Supplementary Note: Sequence variants of a nanobody against a resolvase helix-turn-helix domain

The target was a resolvase HTH domain-containing protein from Burkholderiaceae, a member of a fold class that commonly binds DNA. The binder was a nanobody of 125 residues. Both chains are numbered sequentially from their first residue, so the binder numbers do not follow an antibody scheme.

Target sequence: MGKRLSVEQWAEICRRYVDGREPAKLLAREFGVSASAIYKRSVRGNWPVPDGGSQLKGLDLNAQVERLERIVIRLEAGLSAGVSNGS

Starting design: QVQLVESGGGVVQPGRSLRLSCAASGSTSSIYAMGWYRQAPGKQRELVASIDTKNGNTNYADSVKGRFTISRDNSKNTMYLQMNSLKPEDTAVYYCYAHVSTSYGDDDGDVKTYWGQGTQVTVSS

Backbone model:
């Protein structure tokens, strides 16, 4: 069963994932959640996605895809709430 | 809800300094961390610096360590980025962000990050 974390535990995951640049899989194991749960929270919470994740020199496709996905997610969030922040 | 307003950007010569400000308003008591990202044309957005609002711990990108200092004025809910010894490579749009916790349990709003609109910093002779 999925483990339910407190708001403070999610805030710690956010700081460590975003600001500390720790891998989501490591954090997931430590806190007893899936890496997918962390990724979903990062999208819905509009977290700054860590740079890195490029493992290929010369062509940074992974980074380009992540940038585009973040743009799409932000546009979708804006459409869901209206173009303004609260609609 | 948290609103963030950046200021202090501009055009400067290499070696000079700028100070960016980020003023937070709204539900600011729920802010547990703040920081700066920057994005240069054609490059990925990168973390520049962050500060934990409870214990004051800071984190810096390697490219700015020793030159940039992040700080916070608790009385004004304002975060600053002092940028010294600026280089052309520091040219970018600088975005303020804030990590906010909510008390709504496991729903989509439990932990959110708010962003400012960005302020341009250009370093060129």
């Amino acid at each position: 069963m999925g483990k339910r974390l407190s708001v403070e535990q999610w805030a710690e995951i956010c700081r460590r994932y975003v600001d500390g640049r720790e891998p989501a899989k490591l954090l997931a194991r430590e806190f007893g959640v899936s890496a997918s749960a962390i990724y979903k929270r990062s999208v819905r919470g509009n977290w700054p996605v860590p740079d890195g994740g490029s493992q290929l020199k010369g062509l940074d496709l992974n980074a380009q895809v992540e940038r585009l996905e973040r743009i799409v997610i932000r546009l979708e969030a804006g459409l869901s709430a209206g173009v303004s922040n609260g609609s | 809800q948290v609103q963030l307003v950046e200021s202090g950007g501009g055009v400067v010569q290499p070696g000079r300094s700028l100070r960016l400000s980020c003023a937070a308003s709204g539900s600011t008591s729920s802010i547990y961390a703040m920081g700066w990202y920057r994005q240069a044309p054609g490059k990925q957005r990168e973390l520049v610096a962050s500060i934990d609002t409870k214990n004051g711990n800071t984190n810096y990108a390697d490219s700015v360590k020793g030159r940039f200092t992040i700080s916070r004025d608790n009385s004004k809910n304002t975060m600053y980025l002092q940028m010294n010894s600026l280089k052309p490579e520091d040219t970018a749009v600088y975005y303020c962000y804030a990590h906010v916790s909510t008390s709504y349990g496991d729903d989509d709003g439990d932990v959110k990050t708010y962003w400012g609109q960005g302020t341009q910093v250009t370093v060129s002779s």

In the starting model, the nanobody sat across two helical stretches of the target and the loop after the second. Binder Val111, in the third complementarity-determining region (CDR3), was buried among the target's Trp10, Ala11, Cys14 and Trp47. Nearby in CDR3, Thr113 paired backbone to backbone with the target's Gly45, while Tyr97 and His99 hydrogen-bonded to its Asp19. From CDR1, Tyr32 lay against target Ala11 and Arg15. From CDR2, Asp52 formed a salt bridge with Arg15, and Ser50 and Asn59 met Asp19. Framework residues Tyr37 and Trp115 touched the target's Pro48.

The structures, and all effects on binding, are presumably reasonable guesses from a structure prediction model; none was measured. Each variant was built on the best design so far, called the incumbent, and replaced it only if predicted to bind better.

1. The first variant had asparagine in place of Thr113, in CDR3. Its predicted binding was weaker, and the starting design remained the incumbent. Thr113 had shared a backbone pairing with target Gly45 and rested on the target's Trp47 and Pro48. The model did not settle on a reliable placement for the variant, so its new contacts cannot be read. Asparagine, being more polar, was probably less suited to the Trp47 and Pro48 surfaces.

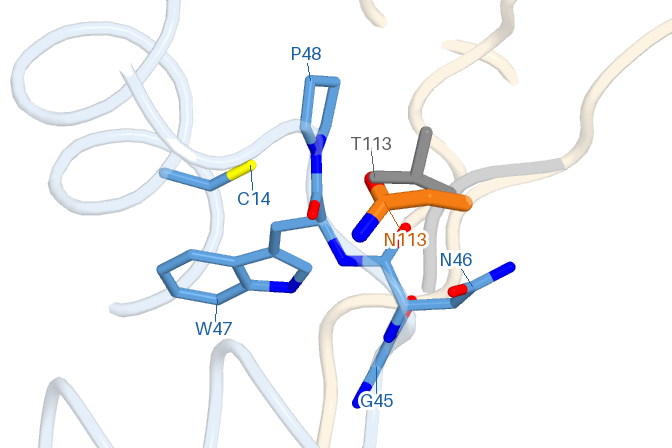
Asparagine in place of Thr113, laid onto the earlier design's pose, near target Gly45, Trp47 and Pro48; the old side chain is gray, the new one orange and the target's residues blue. These views use one predicted model apiece and draw its polar contacts as dashes; the text counts only contacts that most of the models share.

2. Next came threonine in place of Ser50, in CDR2. This variant was expected to be a weaker binder, and the incumbent was kept. Ser50 had sat against target Asp19; the position of the replacement was uncertain. The extra methyl group may have been too bulky there, though the model gives no direct view of a clash.

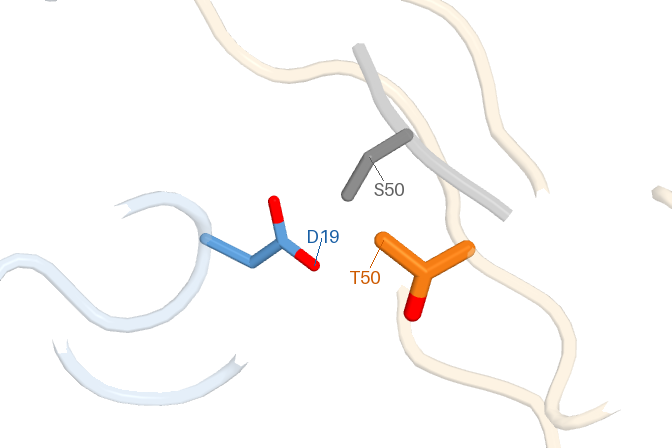
Threonine in place of Ser50, beside target Asp19.

3. Isoleucine was then introduced in place of Ser101, in CDR3. Predicted binding was much stronger, and this variant became the incumbent. Ser101 had made only marginal contact with target Val7, whereas Ile101 lay firmly against both Val7 and Ala11. A likely reason is that a large apolar side chain covered apolar target surface that serine had left largely unused.

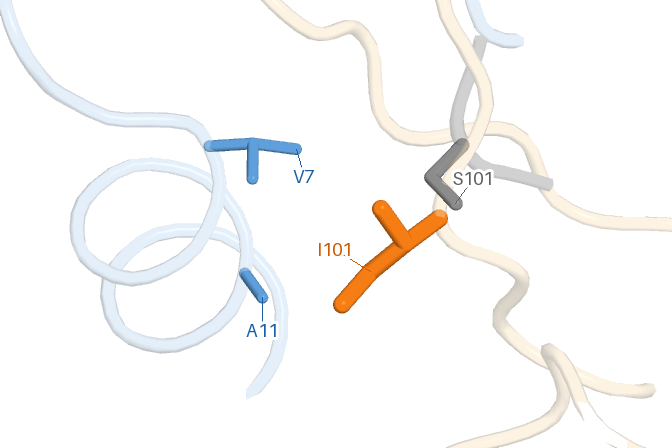
Isoleucine in place of Ser101, with target Val7 and Ala11.

4. Two adjacent CDR3 mutations were made together: proline in place of Asp110 and asparagine in place of Val111. The double variant was predicted to bind far more weakly, so the Ile101 design stayed. Asp110 had formed salt bridges with the target's Arg41 and Arg44, and Val111 had filled the pocket around Trp10, Ala11, Cys14 and Trp47. Neither new residue was placed with confidence. Loss of a negative charge and a polar group in an apolar pocket could each have contributed; their shares cannot be separated.

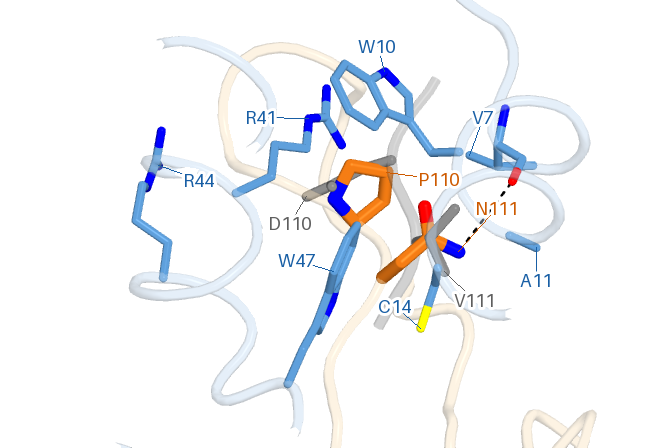
Proline in place of Asp110 and asparagine in place of Val111, near target Trp10, Cys14, Arg41, Arg44 and Trp47.

5. Serine in place of Asn57, in CDR2, left predicted binding essentially unchanged, and the incumbent was retained. Before and after, the backbone of residue 57 hydrogen-bonded to target Arg15. Since that bond did not come from the side chain, its replacement plausibly mattered little.

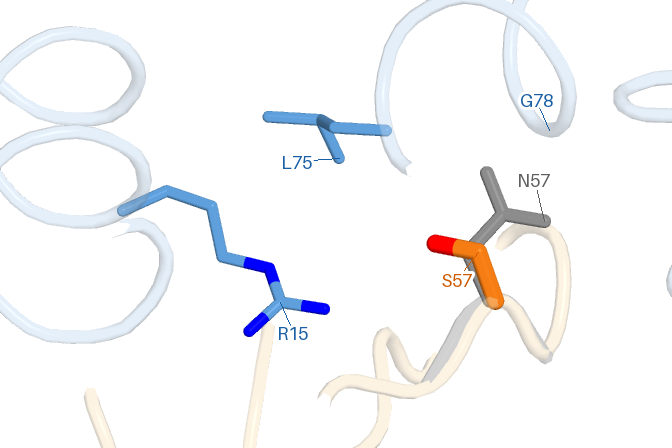
Serine in place of Asn57, with the old binder laid onto the new pose, near target Arg15.

6. Position 111 was revisited with glutamine in place of Val111. As a single mutation, it gave much weaker predicted binding and was not carried forward. Valine had packed among target Trp10, Ala11, Cys14 and Trp47, with its backbone also bonded to Trp47. The glutamine had no dependable pose. Its longer, polar side chain was probably a poor match for this largely apolar pocket.

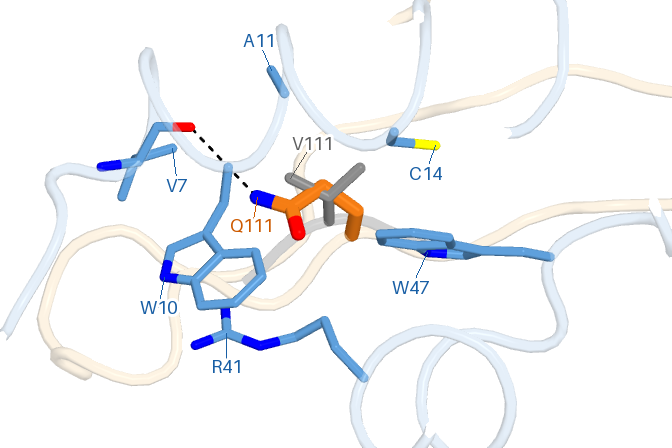
Glutamine in place of Val111, near target Trp10, Ala11, Cys14 and Trp47.

7. Isoleucine in place of Thr58 (CDR2) was combined with arginine in place of Lys112 (CDR3). The pair was expected to be a weaker binder, leaving the incumbent in place. Arg112 kept Lys112's packing on target Gly45 and added a hydrogen bond to the backbone of target Arg44. Binder Arg45 also gained contact with target Leu56. Against this, residue 58 lost its faint contact with target Arg15, and binder Asp110 lost its salt bridge with target Arg41. That lost charge pairing may have outweighed the gains, but neither mutation can be singled out.

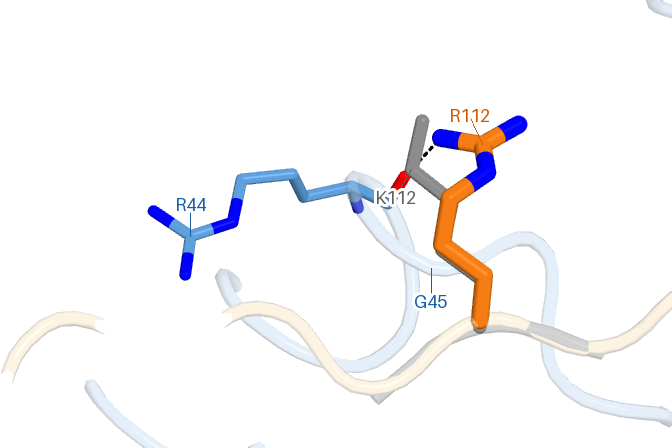
Arginine in place of Lys112, with the old binder laid onto the new pose, near target Arg44 and Gly45.

8. Two CDR2 mutations followed, phenylalanine in place of Ile51 and histidine in place of Thr58. Predicted binding was much weaker, and the incumbent stood. Both original residues had only grazed target Arg15, and both replacements lost even that, while binder Asp52 gained packing on the same arginine. These small changes do not account for so large a fall.

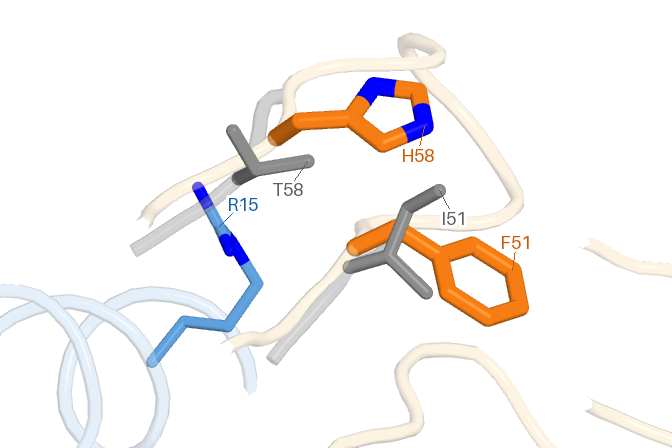
Phenylalanine in place of Ile51 and histidine in place of Thr58, near target Arg15.

9. With asparagine in place of Tyr97, in CDR3, the variant was predicted to be a far weaker binder and was set aside. Tyr97 had both packed on and hydrogen-bonded to target Asp19. The asparagine's arrangement was not resolved reliably. Although still polar, it is smaller and lacks an aromatic ring, so it probably could not fill the same role.

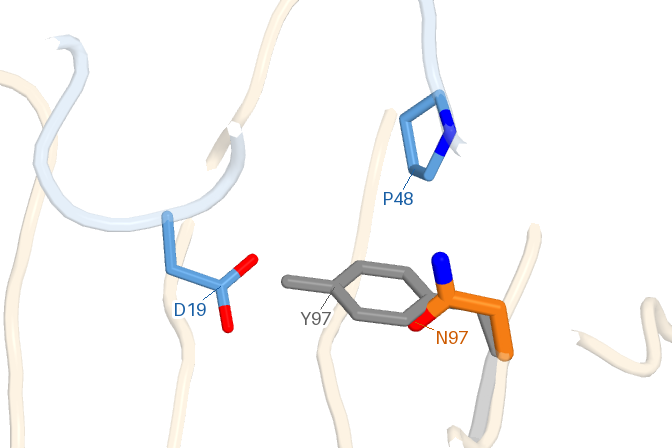
Asparagine in place of Tyr97, laid onto the earlier design's pose, near target Asp19 and Pro48.

10. Arginine in place of Asp52 (CDR2) was paired with valine in place of Tyr97 (CDR3). This combination also gave far weaker predicted binding, and the incumbent did not change. Asp52 had been salt-bridged to target Arg15, and Tyr97 had held Asp19. The new side chains could not be located with confidence. Arginine would have brought like charge towards Arg15, and valine cannot form a side-chain hydrogen bond; either may have hurt.

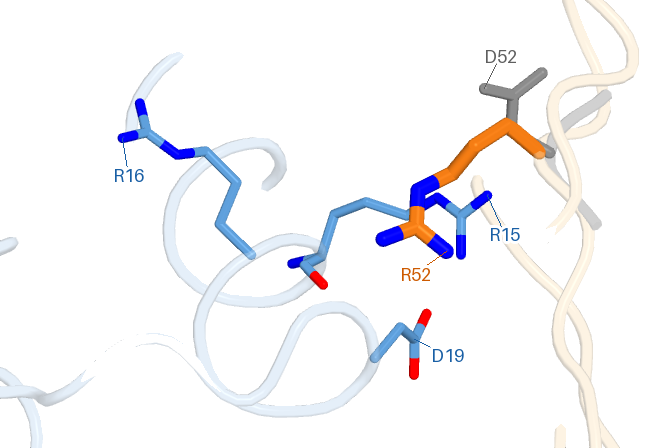
Arginine in place of Asp52, laid onto the earlier design's pose, near target Arg15 and Asp19.

11. Another pair placed leucine in place of Asp52 and serine in place of Tyr104, the latter in CDR3. It was expected to bind much more weakly and was not adopted. Leu52 still packed on target Arg15 but could not keep the salt bridge. Residue 104 had no lasting target contact in either model. Elsewhere, binder Ala33 lost its packing on Arg15, and binder Asp110 its salt bridge with target Arg41. The interface had loosened in several places, but which mutation was responsible is unclear.

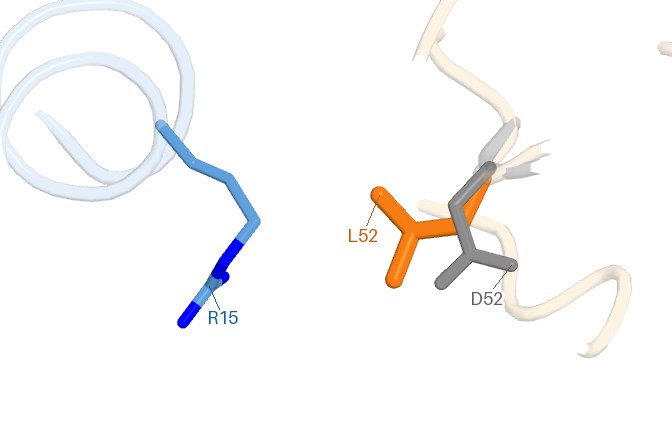
Leucine in place of Asp52, with the old binder laid onto the new pose, near target Arg15.

12. Alanine in place of Ser50 was tested together with glutamate in place of Asp108, in CDR3. Predicted binding fell sharply, and the incumbent was preserved. Ser50 had packed on target Asp19 and hydrogen-bonded to target Arg15, a bond alanine's side chain cannot make. Asp108 had lacked a steady partner. The variant's own pose was unreliable, and the loss cannot be assigned to one residue.

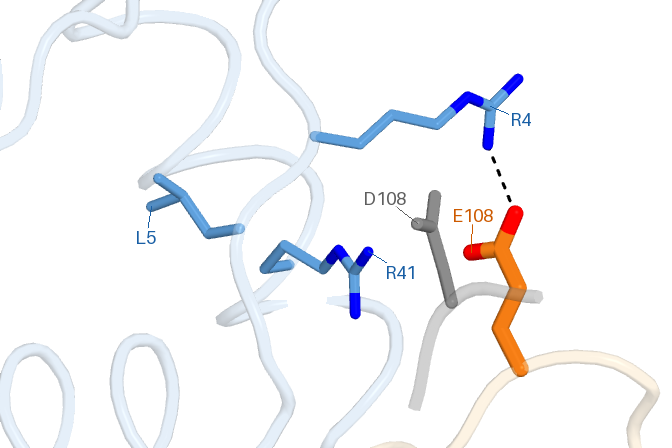
Glutamate in place of Asp108, near target Arg4, Leu5 and Arg41.

13. Tryptophan in place of Tyr32, in CDR1, was predicted to bind more strongly, and this variant became the new incumbent. Tyr32 had packed on target Ala11 and hydrogen-bonded to its backbone. Trp32 reached across target Glu8, Ala11, Glu12 and Arg15, and hydrogen-bonded to Glu12. Binder Ile101 also gained contact with Glu8, and Asp52 with Arg15, while Trp115 lost its hydrogen bond to the backbone of target Asn46. The larger aromatic surface probably explains the gain.

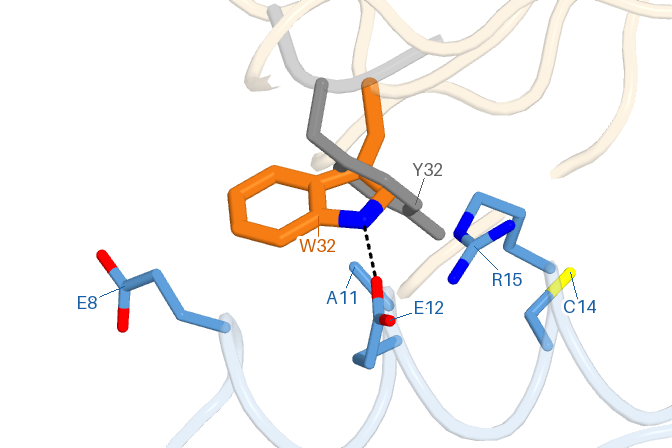
Tryptophan in place of Tyr32, with target Glu8, Ala11, Glu12 and Arg15.

14. Glutamine in place of Asn59, in CDR2, weakened predicted binding, so the Trp32 design was kept. Asn59 had packed on target Asp19; Gln59 instead hydrogen-bonded to the backbone of target Gly20. Binder Ser50 and Asn57 gained bonds to Arg15, and Asp107 touched target Arg4. However, Trp32 lost its contacts with Glu12 and Arg15. The longer side chain may have disturbed the fit, at a cost the new bonds did not repay.

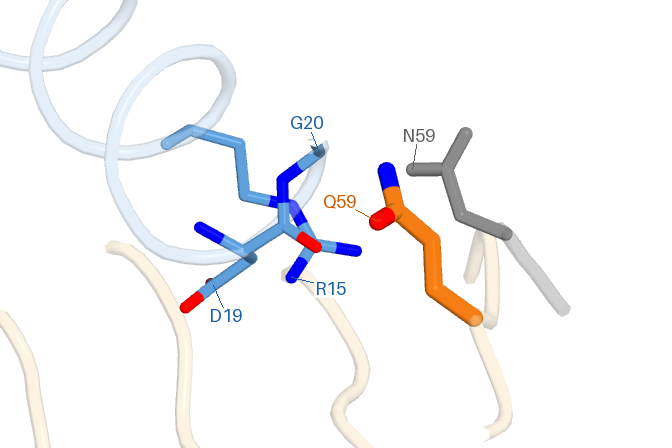
Glutamine in place of Asn59, near target Arg15, Asp19 and Gly20.

15. For serine in place of Asp52, predicted binding was about the same, and the incumbent was retained. Asp52 had packed on target Arg15 and formed a salt bridge with it; Ser52 kept only the packing. The ion pair therefore seemed to add little net benefit in this design.

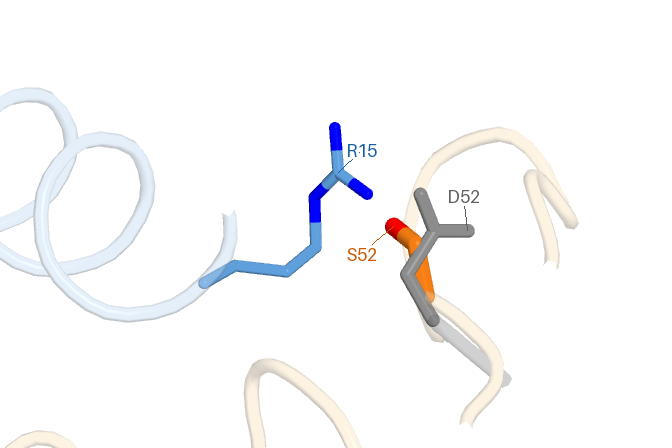
Serine in place of Asp52, near target Arg15.

16. Two CDR3 mutations, threonine in place of Gly109 and glutamate in place of Lys112, were made at once. The variant was expected to be a far weaker binder and was dropped. The backbone of Gly109 had hydrogen-bonded to target Arg41 and Arg44, and Lys112 had packed on Gly45. No trustworthy pose emerged. A side chain at the glycine position may have interfered with the backbone bonds, but the effect of reversing the charge at 112 was not isolated.

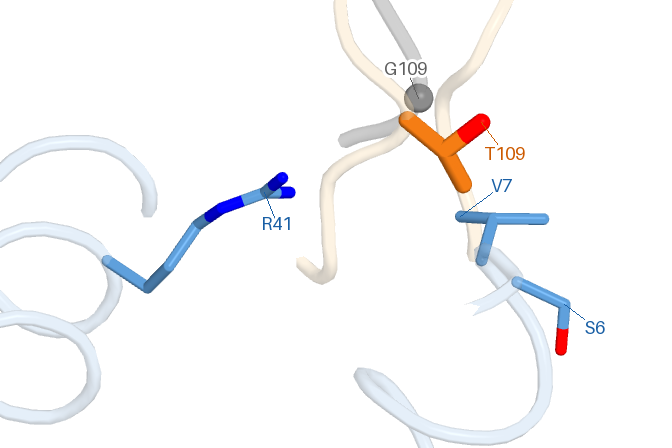
Threonine in place of Gly109, laid onto the earlier design's pose, near target Ser6, Val7 and Arg41.

17. Leucine in place of Val111 was predicted to bind much more weakly, and the incumbent remained. Valine had packed on target Trp10, Ala11 and Cys14, with its backbone bonded to Trp47. Leucine is also apolar, yet the model could not place it securely. Its extra size was the likely problem, suggesting a pocket selective for volume as well as polarity.

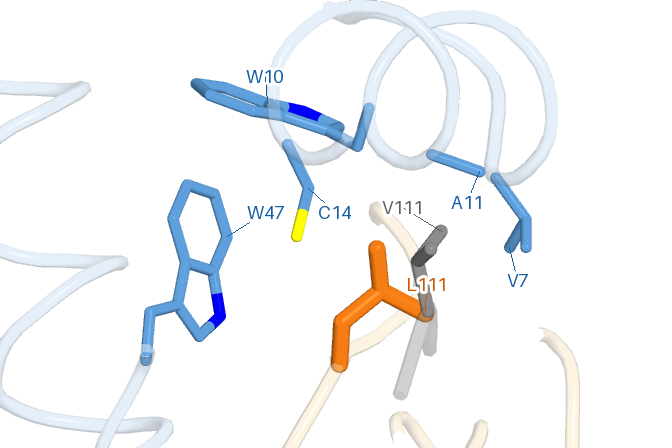
Leucine in place of Val111, near target Trp10, Ala11, Cys14 and Trp47.

18. Valine in place of Tyr104 and tyrosine in place of Gly109 were combined in CDR3. Predicted binding was again far weaker, and the pair was rejected. Tyr104 had packed on target Val7 in this incumbent, and Gly109 had offered its backbone bonds to Arg41 and Arg44. The altered loop had no confident position. Bulk at 109 and lost aromatic surface at 104 are both possible causes.

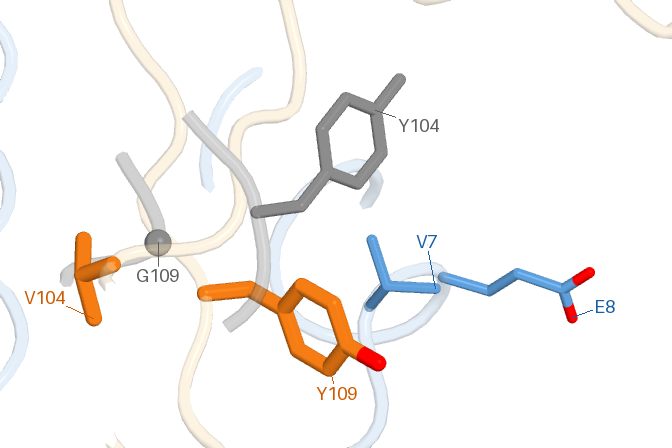
Valine in place of Tyr104 and tyrosine in place of Gly109, near target Val7 and Glu8.

19. Serine in place of Asp52 returned, now with valine in place of Thr102, in CDR3. The double variant was expected to be a stronger binder and became the incumbent. Ser52 only skimmed target Arg15, the salt bridge was gone, and residue 102 had no steady target contact before or after. The contacts therefore do not explain the gain. Serine at 52 had made no difference alone, which points to Val102 or to the combination, but Val102 was not tested by itself.

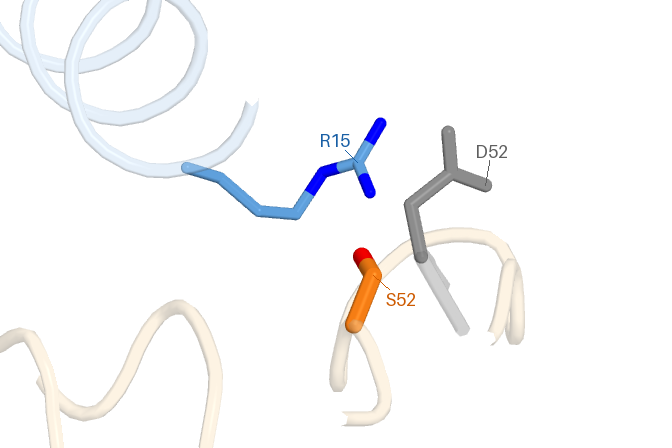
Serine in place of Asp52, near target Arg15.

This last variant was the best design overall, and its predicted binding was much stronger than that of the starting design. It carried four mutations: Trp32, Ser52, Ile101 and Val102.

Final design: QVQLVESGGGVVQPGRSLRLSCAASGSTSSIWAMGWYRQAPGKQRELVASISTKNGNTNYADSVKGRFTISRDNSKNTMYLQMNSLKPEDTAVYYCYAHVIVSYGDDDGDVKTYWGQGTQVTVSS

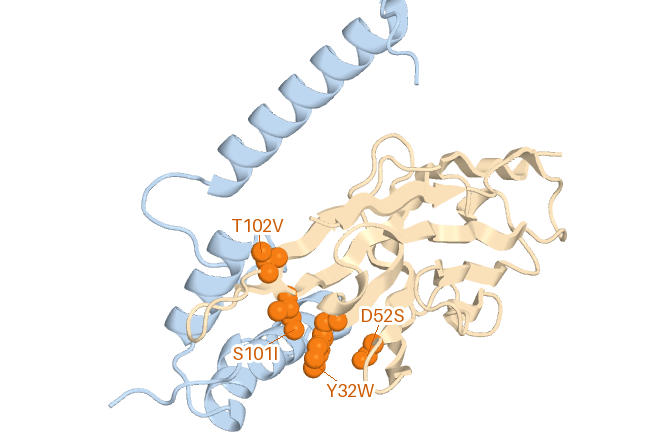
The whole final complex, with the target pale blue, the binder pale orange and the side chains that differ from the starting design shown as orange spheres.

What the target favored in a binder

The predictions favored a CDR3 anchored by valine at 111, in the pocket formed by target Trp10, Ala11, Cys14 and Trp47. Asparagine (in a pair), glutamine and leucine all fared much worse there, so both polar and larger side chains are best avoided. Beside this pocket, a large apolar residue at 101 suited target Val7 and Ala11, and a broad aromatic at 32 suited the helix face from Glu8 to Arg15.

Tyrosine at 97 was favored for its contact with target Asp19, and threonine at 113 was preferred to asparagine beside Gly45 and Pro48. Small serine at 50 and asparagine at 59 were better left alone. Glycine at 109 and aspartate at 110 appeared valuable near the target's Arg41 and Arg44, but their replacements were tested only in pairs.

Position 52 did not need its negative charge: serine was tolerated. Arginine and leucine there accompanied large losses, though never as single mutations. Position 57 also tolerated serine. The benefit seen with Val102 remains unexplained, and is better treated as a lead than a rule.